# Mutating a minibinder against a Myxococcia NIPSNAP protein

The target is a NIPSNAP domain-containing protein from Myxococcia.

Target sequence: MADSGLLIGWDKVAAGRESHAVELWGEMLVYLRRLHAEGILDRFEPVLLGAHGGHLNGFVLVWGSLEHLEQLRNSEEFLLFNVRAQKTLDGFAVIRAHFGDEAAKILRLYGTA

Starting binder: SEEEEEQLEDVMIDAALFALFVLQIAPPSKRRKIIQIYEKYRDLIEDAAEEGGIEGARKKLREYMEEMERNN

The two are predicted to dock like this:
Amino acid sequence: MADSGLLIGWDKVAAGRESHAVELWGEMLVYLRRLHAEGILDRFEPVLLGAHGGHLNGFVLVWGSLEHLEQLRNSEEFLLFNVRAQKTLDGFAVIRAHFGDEAAKILRLYGTA
Amino acid sequence: SEEEEEQLEDVMIDAALFALFVLQIAPPSKRRKIIQIYEKYRDLIEDAAEEGGIEGARKKLREYMEEMERNN
């Protein structure tokens, strides 16, 4: 399993944008499934969170090599998704995630600083 | 095949994730319709896979998403 990743998260669907969000969600699932089939993603896990009265109502965790994920983040198709998501989802963000051996690598950096 | 069965499972998972997203943002009055569309297409996707393989299933998934969008 790759130890590099992204969190694609949001708070909630923006008021009045519900139909746009439904369309976006379907397209995002198809897109991520394609990227996985092409080997760009090693894994992805959509997470729809239960009602809790707060922020953060969903996210997708994405695993891949650092090289593939950097190429993805700079791709025109992904950038278009980001623009659409920012207009549709409150609190939308794409955040670097660290797993497994990346944690150990980070600790080694603290030891050499 | 084992690969084809796994790919069909992914389509079925995506269909469920799509419906759950719609259901979580829909008013209570639309929940029954959302579930009805999902249950109908669950069977239709399997039928399409038998007739046209994984590509048939994926085409049916797109039709399902379009119908869900029209009704919500």
């Amino acid at each position: 399993m790759a130890d590099s990743g992204l969190l694609i998260g949001w708070d909630k669907v923006a008021a009045g944008r519900e139909s746009h969000a439904v369309e976006l969600w379907g397209e995002m699932l198809v897109y991520l499934r394609r990227l996985h089939a092409e080997g760009i993603l090693d894994r992805f896990e959509p997470v729809l969170l239960g009602a809790h009265g707060g922020h953060l109502n969903g996210f997708v965790l994405v695993w891949g090599s650092l090289e593939h994920l950097e190429q993805l983040r700079n791709s025109e198709e992904f950038l278009l998704f980001n623009v659409r998501a920012q207009k549709t989802l409150d609190g939308f963000a794409v955040i670097r995630a660290h797993f497994g051996d990346e944690a150990a690598k980070i600790l080694r950096l603290y030891g050499t600083a | 095949s084992e690969e084809e069965e796994e790919q069909l499972e992914d389509v079925m998972i995506d269909a469920a994730l799509f419906a759950l997203f719609v259901l979580q943002i829909a008013p209570p009055s639309k929940r029954r319709k959302i579930i009805q569309i999902y249950e109908k297409y669950r069977d239709l996707i399997e039928d399409a896979a038998e007739e046209g393989g994984i590509e048939g299933a994926r085409k049916k998934l797109r039709e399902y998403m379009e119908e869900m969008e029209r009704n919500n």

Every structure and outcome here is a model's prediction, untested by experiment.

## Step 1: D14E/E69A

The binder's D14 forms a salt bridge with target R33, and its E69 rests against target E23. Lengthening the first and trimming the second is predicted to impair binding, so the starting design remains the template. The variant cannot be placed reliably on the target, and neither mutation can be singled out.

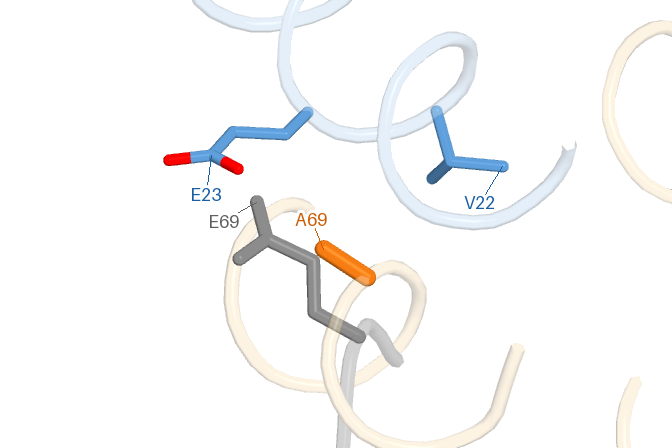
E69A near target V22 and E23, with the old side chain in gray, the new one in orange and target residues in blue. Only one of the repeated predictions is pictured each time, with dashes for its possible hydrogen bonds; some don't hold up in repeat predictions, and the text doesn't count them.

## Step 2: F21L

Binder F21 sits among target A21, V22, W25 and L48. Leucine here is expected to weaken binding and is dropped. No dependable binding mode emerges, perhaps because leucine cannot fill this hydrophobic patch as a broad aromatic ring does.

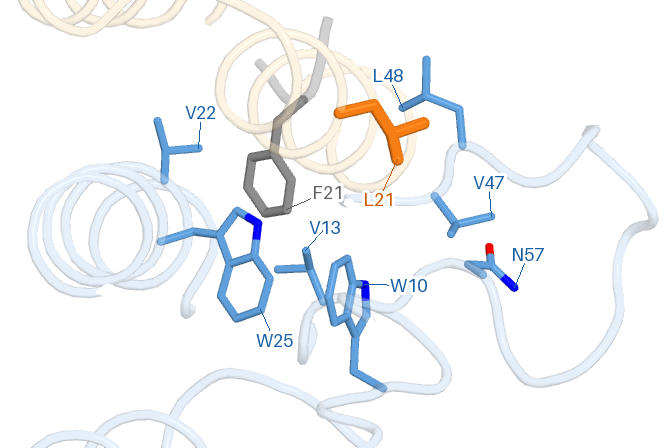
F21L with target residues including V22, W25 and L48.

## Step 3: I35V

I35, in the binder's second helix, makes no lasting contact with the target. Valine leaves predicted binding about the same and also stays clear of the interface. The template keeps I35.

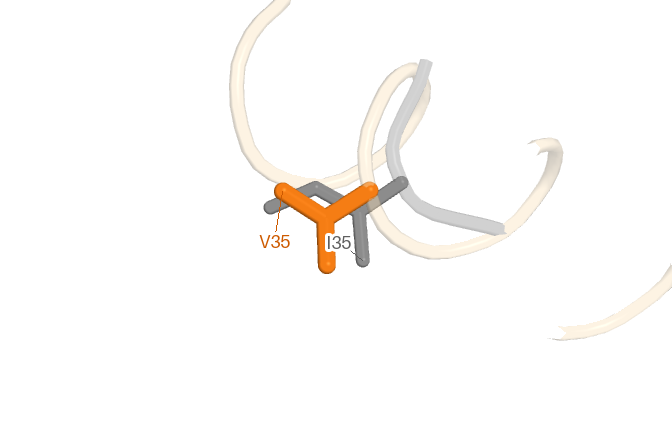
I35V, with no target residue close enough to draw.

## Step 4: F18V/E69A

Binder F18 lies against target V22 and G26, while E69 meets target E23. Shrinking both is predicted to improve binding, and this becomes the template.

V18 only grazes target V22, W25, G26 and L29. A69 touches target V22 and makes a backbone hydrogen bond to S19. Elsewhere, binder D14 settles against target L29 and R33, and F21 reaches target V13. Less bulk may let the binder sit closer, and losing an acid beside E23 may ease repulsion, but the two effects cannot be separated.

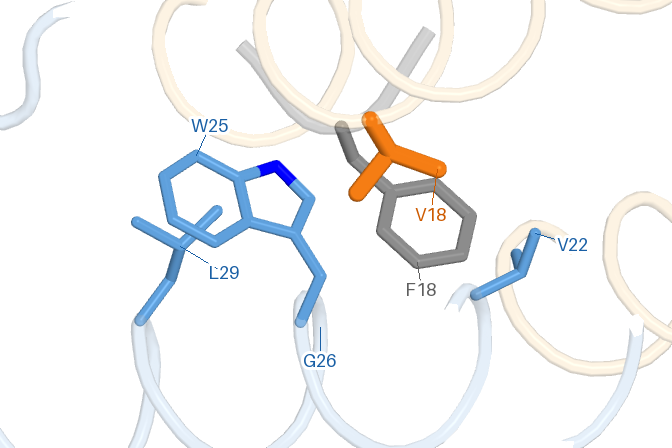
F18V beside target V22, W25, G26 and L29.

## Step 5: S1G

S1 is the binder's N-terminal residue and has no regular partner on the target. Glycine makes little difference to predicted binding, gains no contact and is not kept.

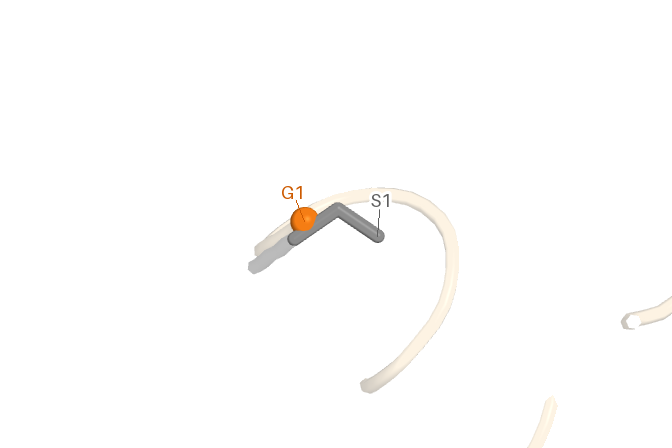
S1G, with no target residue within drawing range.

## Step 6: V18A

Binder V18 lightly touches target V22, W25, G26 and L29. Cutting it to alanine is predicted to impair binding severely, so valine stays. The model no longer finds a convincing pose. Even those light contacts seem to matter, and a lone methyl group may leave a gap.

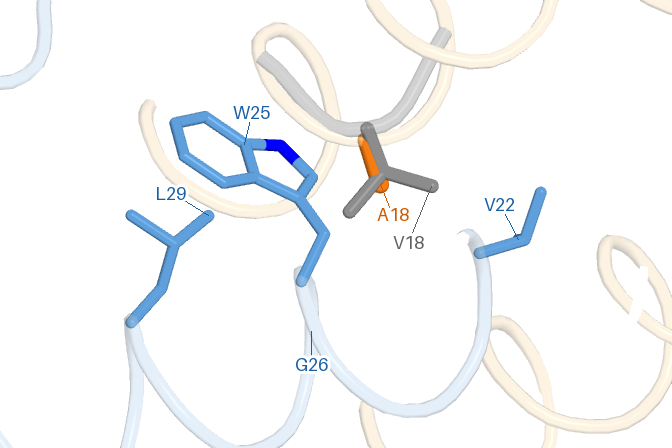
V18A facing target V22, W25, G26 and L29.

## Step 7: M65I

M65, in the binder's third helix, covers target G26 and V30. Isoleucine is predicted to improve binding and joins the template.

I65 keeps only the G26 contact, and binder Q24 loses a hydrogen bond to the backbone of target N57, so the contacts do not explain the gain. A compact, less flexible side chain may simply suit the flat spot that glycine leaves on the target helix.

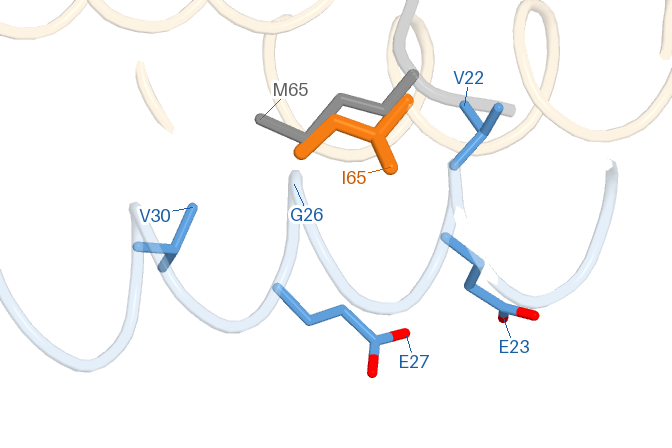
M65I near target G26 and V30.

## Step 8: L17I/Q24M

Binder L17 touches target L29 and P46, with a backbone hydrogen bond to W25. Binder Q24 hydrogen-bonds to the backbone of target L49. Predicted binding falls sharply with this pair, which is discarded.

I17 retains leucine's contacts and leans on W25 too. M24 touches target L48 but cannot replace the amide's hydrogen bond. The binder also loses the contacts of D14 with target L29 and F21 with target V13. The missing hydrogen bond is a plausible cause, though branching at position 17 could also shift the helix.

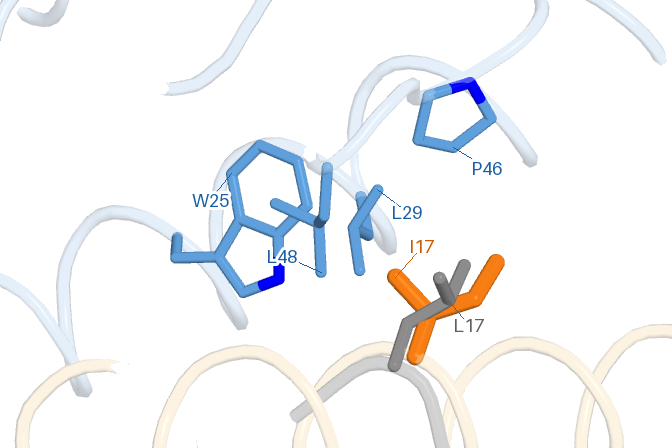
L17I among target W25, L29, P46 and L48.

## Step 9: I13D/V18F

Binder I13 skims target R33, and V18 lies lightly against the target helix around G26. Combining aspartate with the original phenylalanine is predicted to impair binding greatly. The template is unchanged.

D13 finds no stable partner, while F18 returns to target V22 and G26. Binder L17 now rests on target W25 but loses its hydrogen bond to it, and both L17 and D14 lose target L29. The ring may be pushing the helices apart, though D13 could contribute.

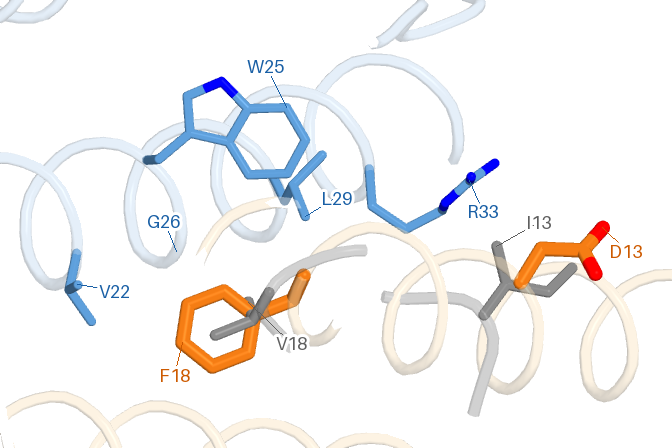
V18F and I13D with target V22, W25, G26, L29 and R33.

## Step 10: D14E/V18G

Binder D14 touches target L29 and forms a salt bridge with R33, while V18 brushes the surface near G26. This combination brings a large predicted loss of binding and is set aside. Its position on the target is uncertain. Glycine probably leaves a gap, as suspected for alanine, and may loosen the helix; the role of E14 is unresolved.

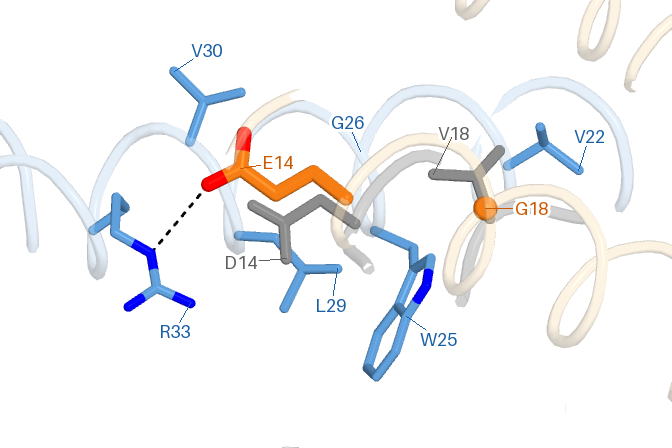
D14E and V18G opposite target V22, W25, G26, L29, V30 and R33.

## Step 11: D14M

Binder D14, which contacts target L29 and R33, now changes alone. Methionine is predicted to impair binding, so aspartate stays. M14 spreads over target L29, V30 and R33 but cannot form the salt bridge. The charge pair appears to be worth more than the added hydrophobic contact.

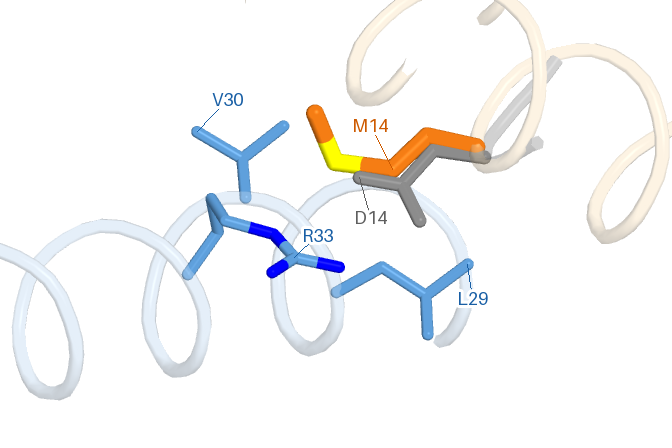
D14M beside target L29, V30 and R33.

## Step 12: K59Q

K59, in the binder's third helix, does not consistently reach the target. Removing its charge has no clear effect on predicted binding. Q59 stays out of the interface too and is not adopted.

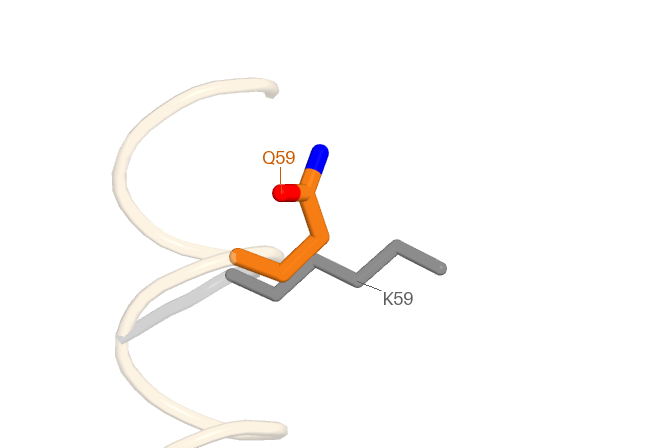
K59Q, with no target residue near enough to show.

## Step 13: L61F/A69L

Binder L61 just reaches target V30. A69 lies against target V22 and E23, its backbone hydrogen-bonded to S19. Enlarging both is expected to weaken binding substantially, and neither mutation is kept.

F61 presses against V30, and L69 touches S19 and V22. However, the S19 hydrogen bond disappears, along with binder I65's contact with target G26. Extra bulk at either site may prop the third helix away.

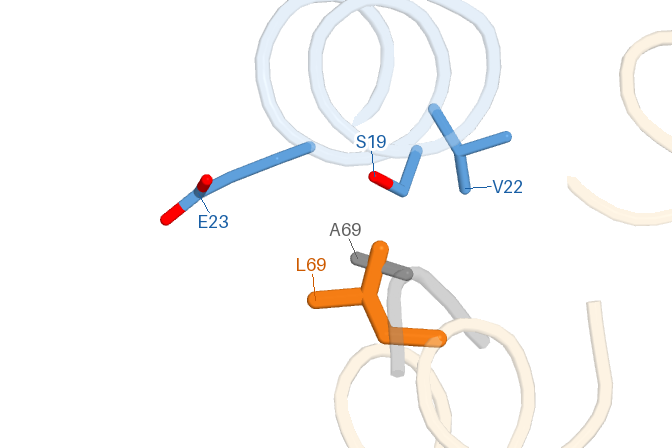
A69L next to target S19, V22 and E23.

## Step 14: D10G/I13E

Binder D10 makes a salt bridge with target R33, which I13 only brushes. Moving the acid from position 10 to 13 is predicted to improve binding, giving a new template.

E13 takes over the salt bridge, and the backbone of G10 hydrogen-bonds to R33. Glutamate's length may let it reach where D13 did not in step 9, while glycine may make room for the arginine. Neither mutation is tested alone.

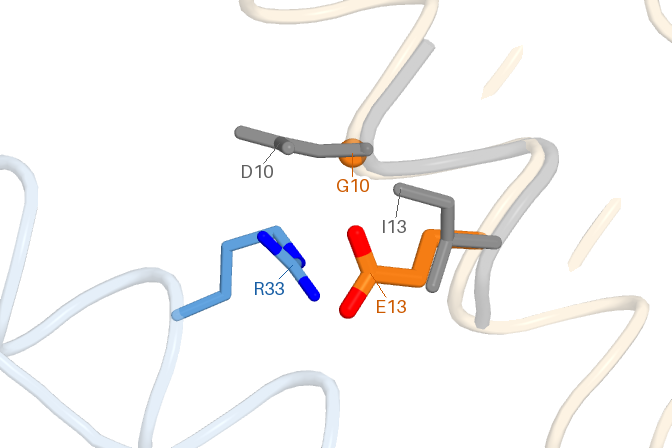
D10G and I13E around target R33.

## Step 15: E13G/Q24E

Binder E13 pairs with target R33, and Q24 hydrogen-bonds to the backbone of target L49. Changing both is predicted to impair binding heavily, so the template stands. The variant has no well-defined pose. Glycine removes a salt-bridge partner, and glutamate cannot donate hydrogen bonds as glutamine does; either could be responsible.

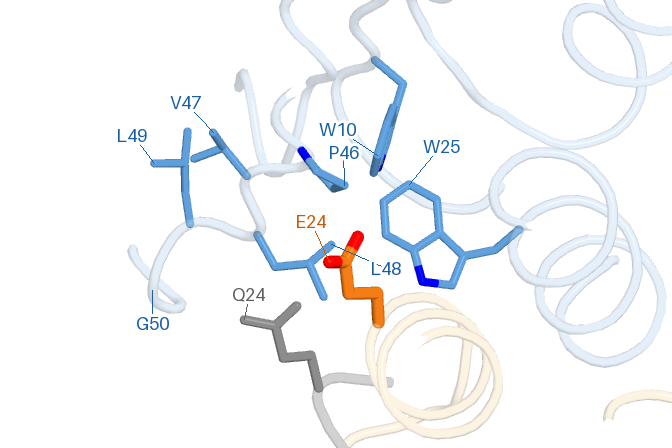
Q24E laid onto the earlier design's pose, near target residues including L48 and L49.

## Step 16: M68I

Binder M68 makes glancing contact with target V22. Isoleucine lowers predicted binding and is not carried forward. I68 touches V22 just as lightly, so the contacts offer no explanation. The swap that helps at position 65 does not transfer one turn along the helix.

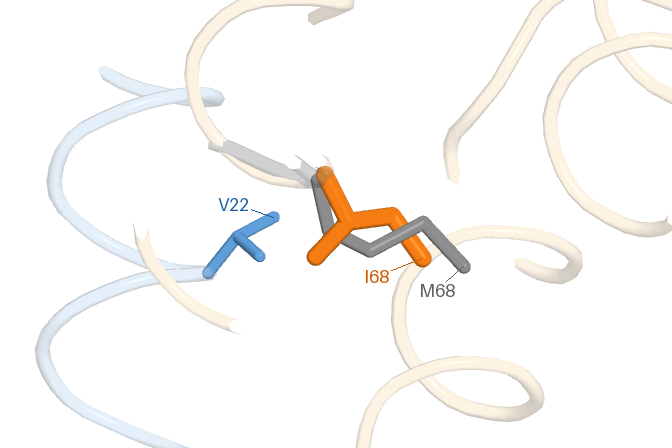
M68I near target V22.

## Step 17: L20Q

Binder L20 rests on target L48. Glutamine is predicted to improve binding and enters the template. Q20 only grazes L48, but binder Q24, one turn away, regains its hydrogen bond to the backbone of target N57. Loosening one hydrophobic contact may allow this polar neighbor to sit better.

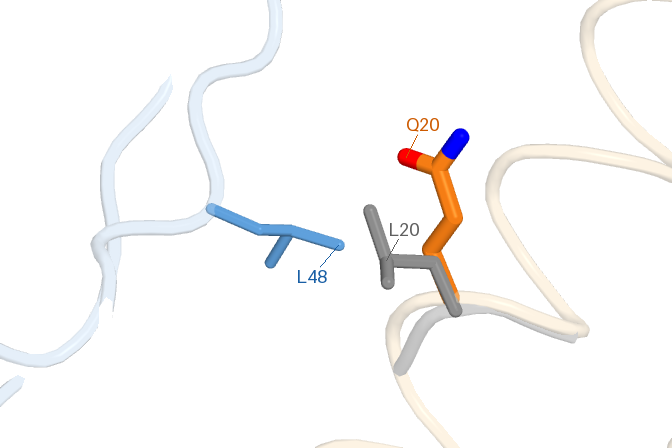
L20Q beside target L48.

## Step 18: G56A

G56, in the binder's third helix, has no persistent target contact. Alanine is essentially neutral for predicted binding, despite generally favoring helices. It adds no contact, and the template keeps glycine.

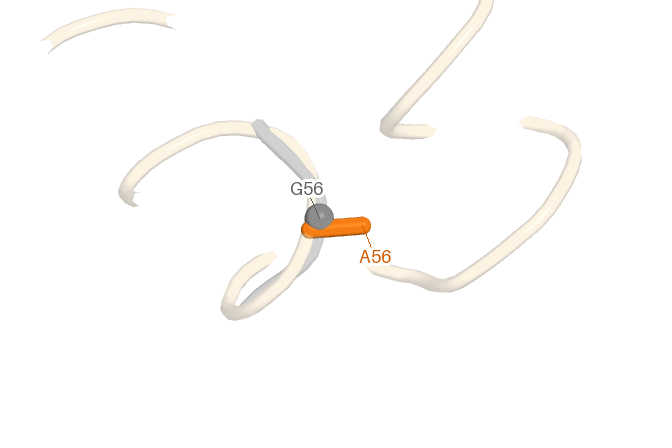
G56A, with no target residue close enough to appear.

## Step 19: G10E/Q24H

The backbone of binder G10 hydrogen-bonds to target R33, and Q24 bonds to the backbones of target L49 and N57. Replacing both is predicted to impair binding markedly, and the pair is rejected.

E10 lies against R33 with neither a salt bridge nor the backbone bond. H24 merely brushes L49 and N57, and binder F21 loses target V13. Both positions give up hydrogen bonds, which probably explains the loss.

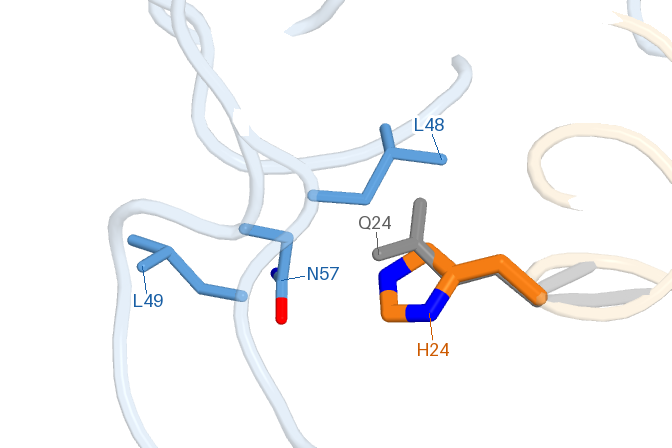
Q24H near target L48, L49 and N57.

## The resulting design

The best design carries D10G/I13E/F18V/L20Q/M65I/E69A. It is predicted to bind far better than the starting binder, with a confidently modelled interface.

Final binder: SEEEEEQLEGVMEDAALVAQFVLQIAPPSKRRKIIQIYEKYRDLIEDAAEEGGIEGARKKLREYIEEMARNN

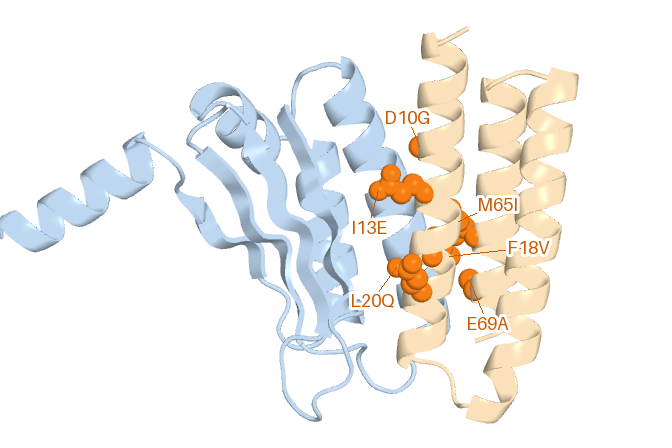
The whole final complex, with the target in pale blue, the binder in pale orange and side chains that differ from the start as orange spheres.

## What this target wants from a binder

The predictions favor a hydrophobic center on the binder's first helix. F21 supplies a large aromatic ring that meets target W10, V13, A21, V22, W25 and L48, and leucine is a poor substitute. Binder L17 covers target L29 and P46 and hydrogen-bonds to W25, while binder V22 and I25 extend the contact. Position 18 seems to need intermediate size: valine fares well, alanine badly, and the variants with glycine or restored phenylalanine also do poorly.

Polar contacts flank this center. Target R33 is best served by binder E13 and D14 together with the backbone of G10. At the other end, Q24 offers an amide to the backbones of target L49 and N57, and neighboring position 20 prefers glutamine to leucine. Every variant replacing Q24 is predicted to be much worse, although each carries a second mutation.

On the third helix, the predictions favor compact I65 over target G26, small A69 near target S19 and E23, and methionine over isoleucine at 68. They argue against enlarging positions 61 and 69 together, and against trading the salt bridge at 14 for hydrophobic contact. The mutations tried away from the interface, at binder positions 1, 35, 56 and 59, make little predicted difference.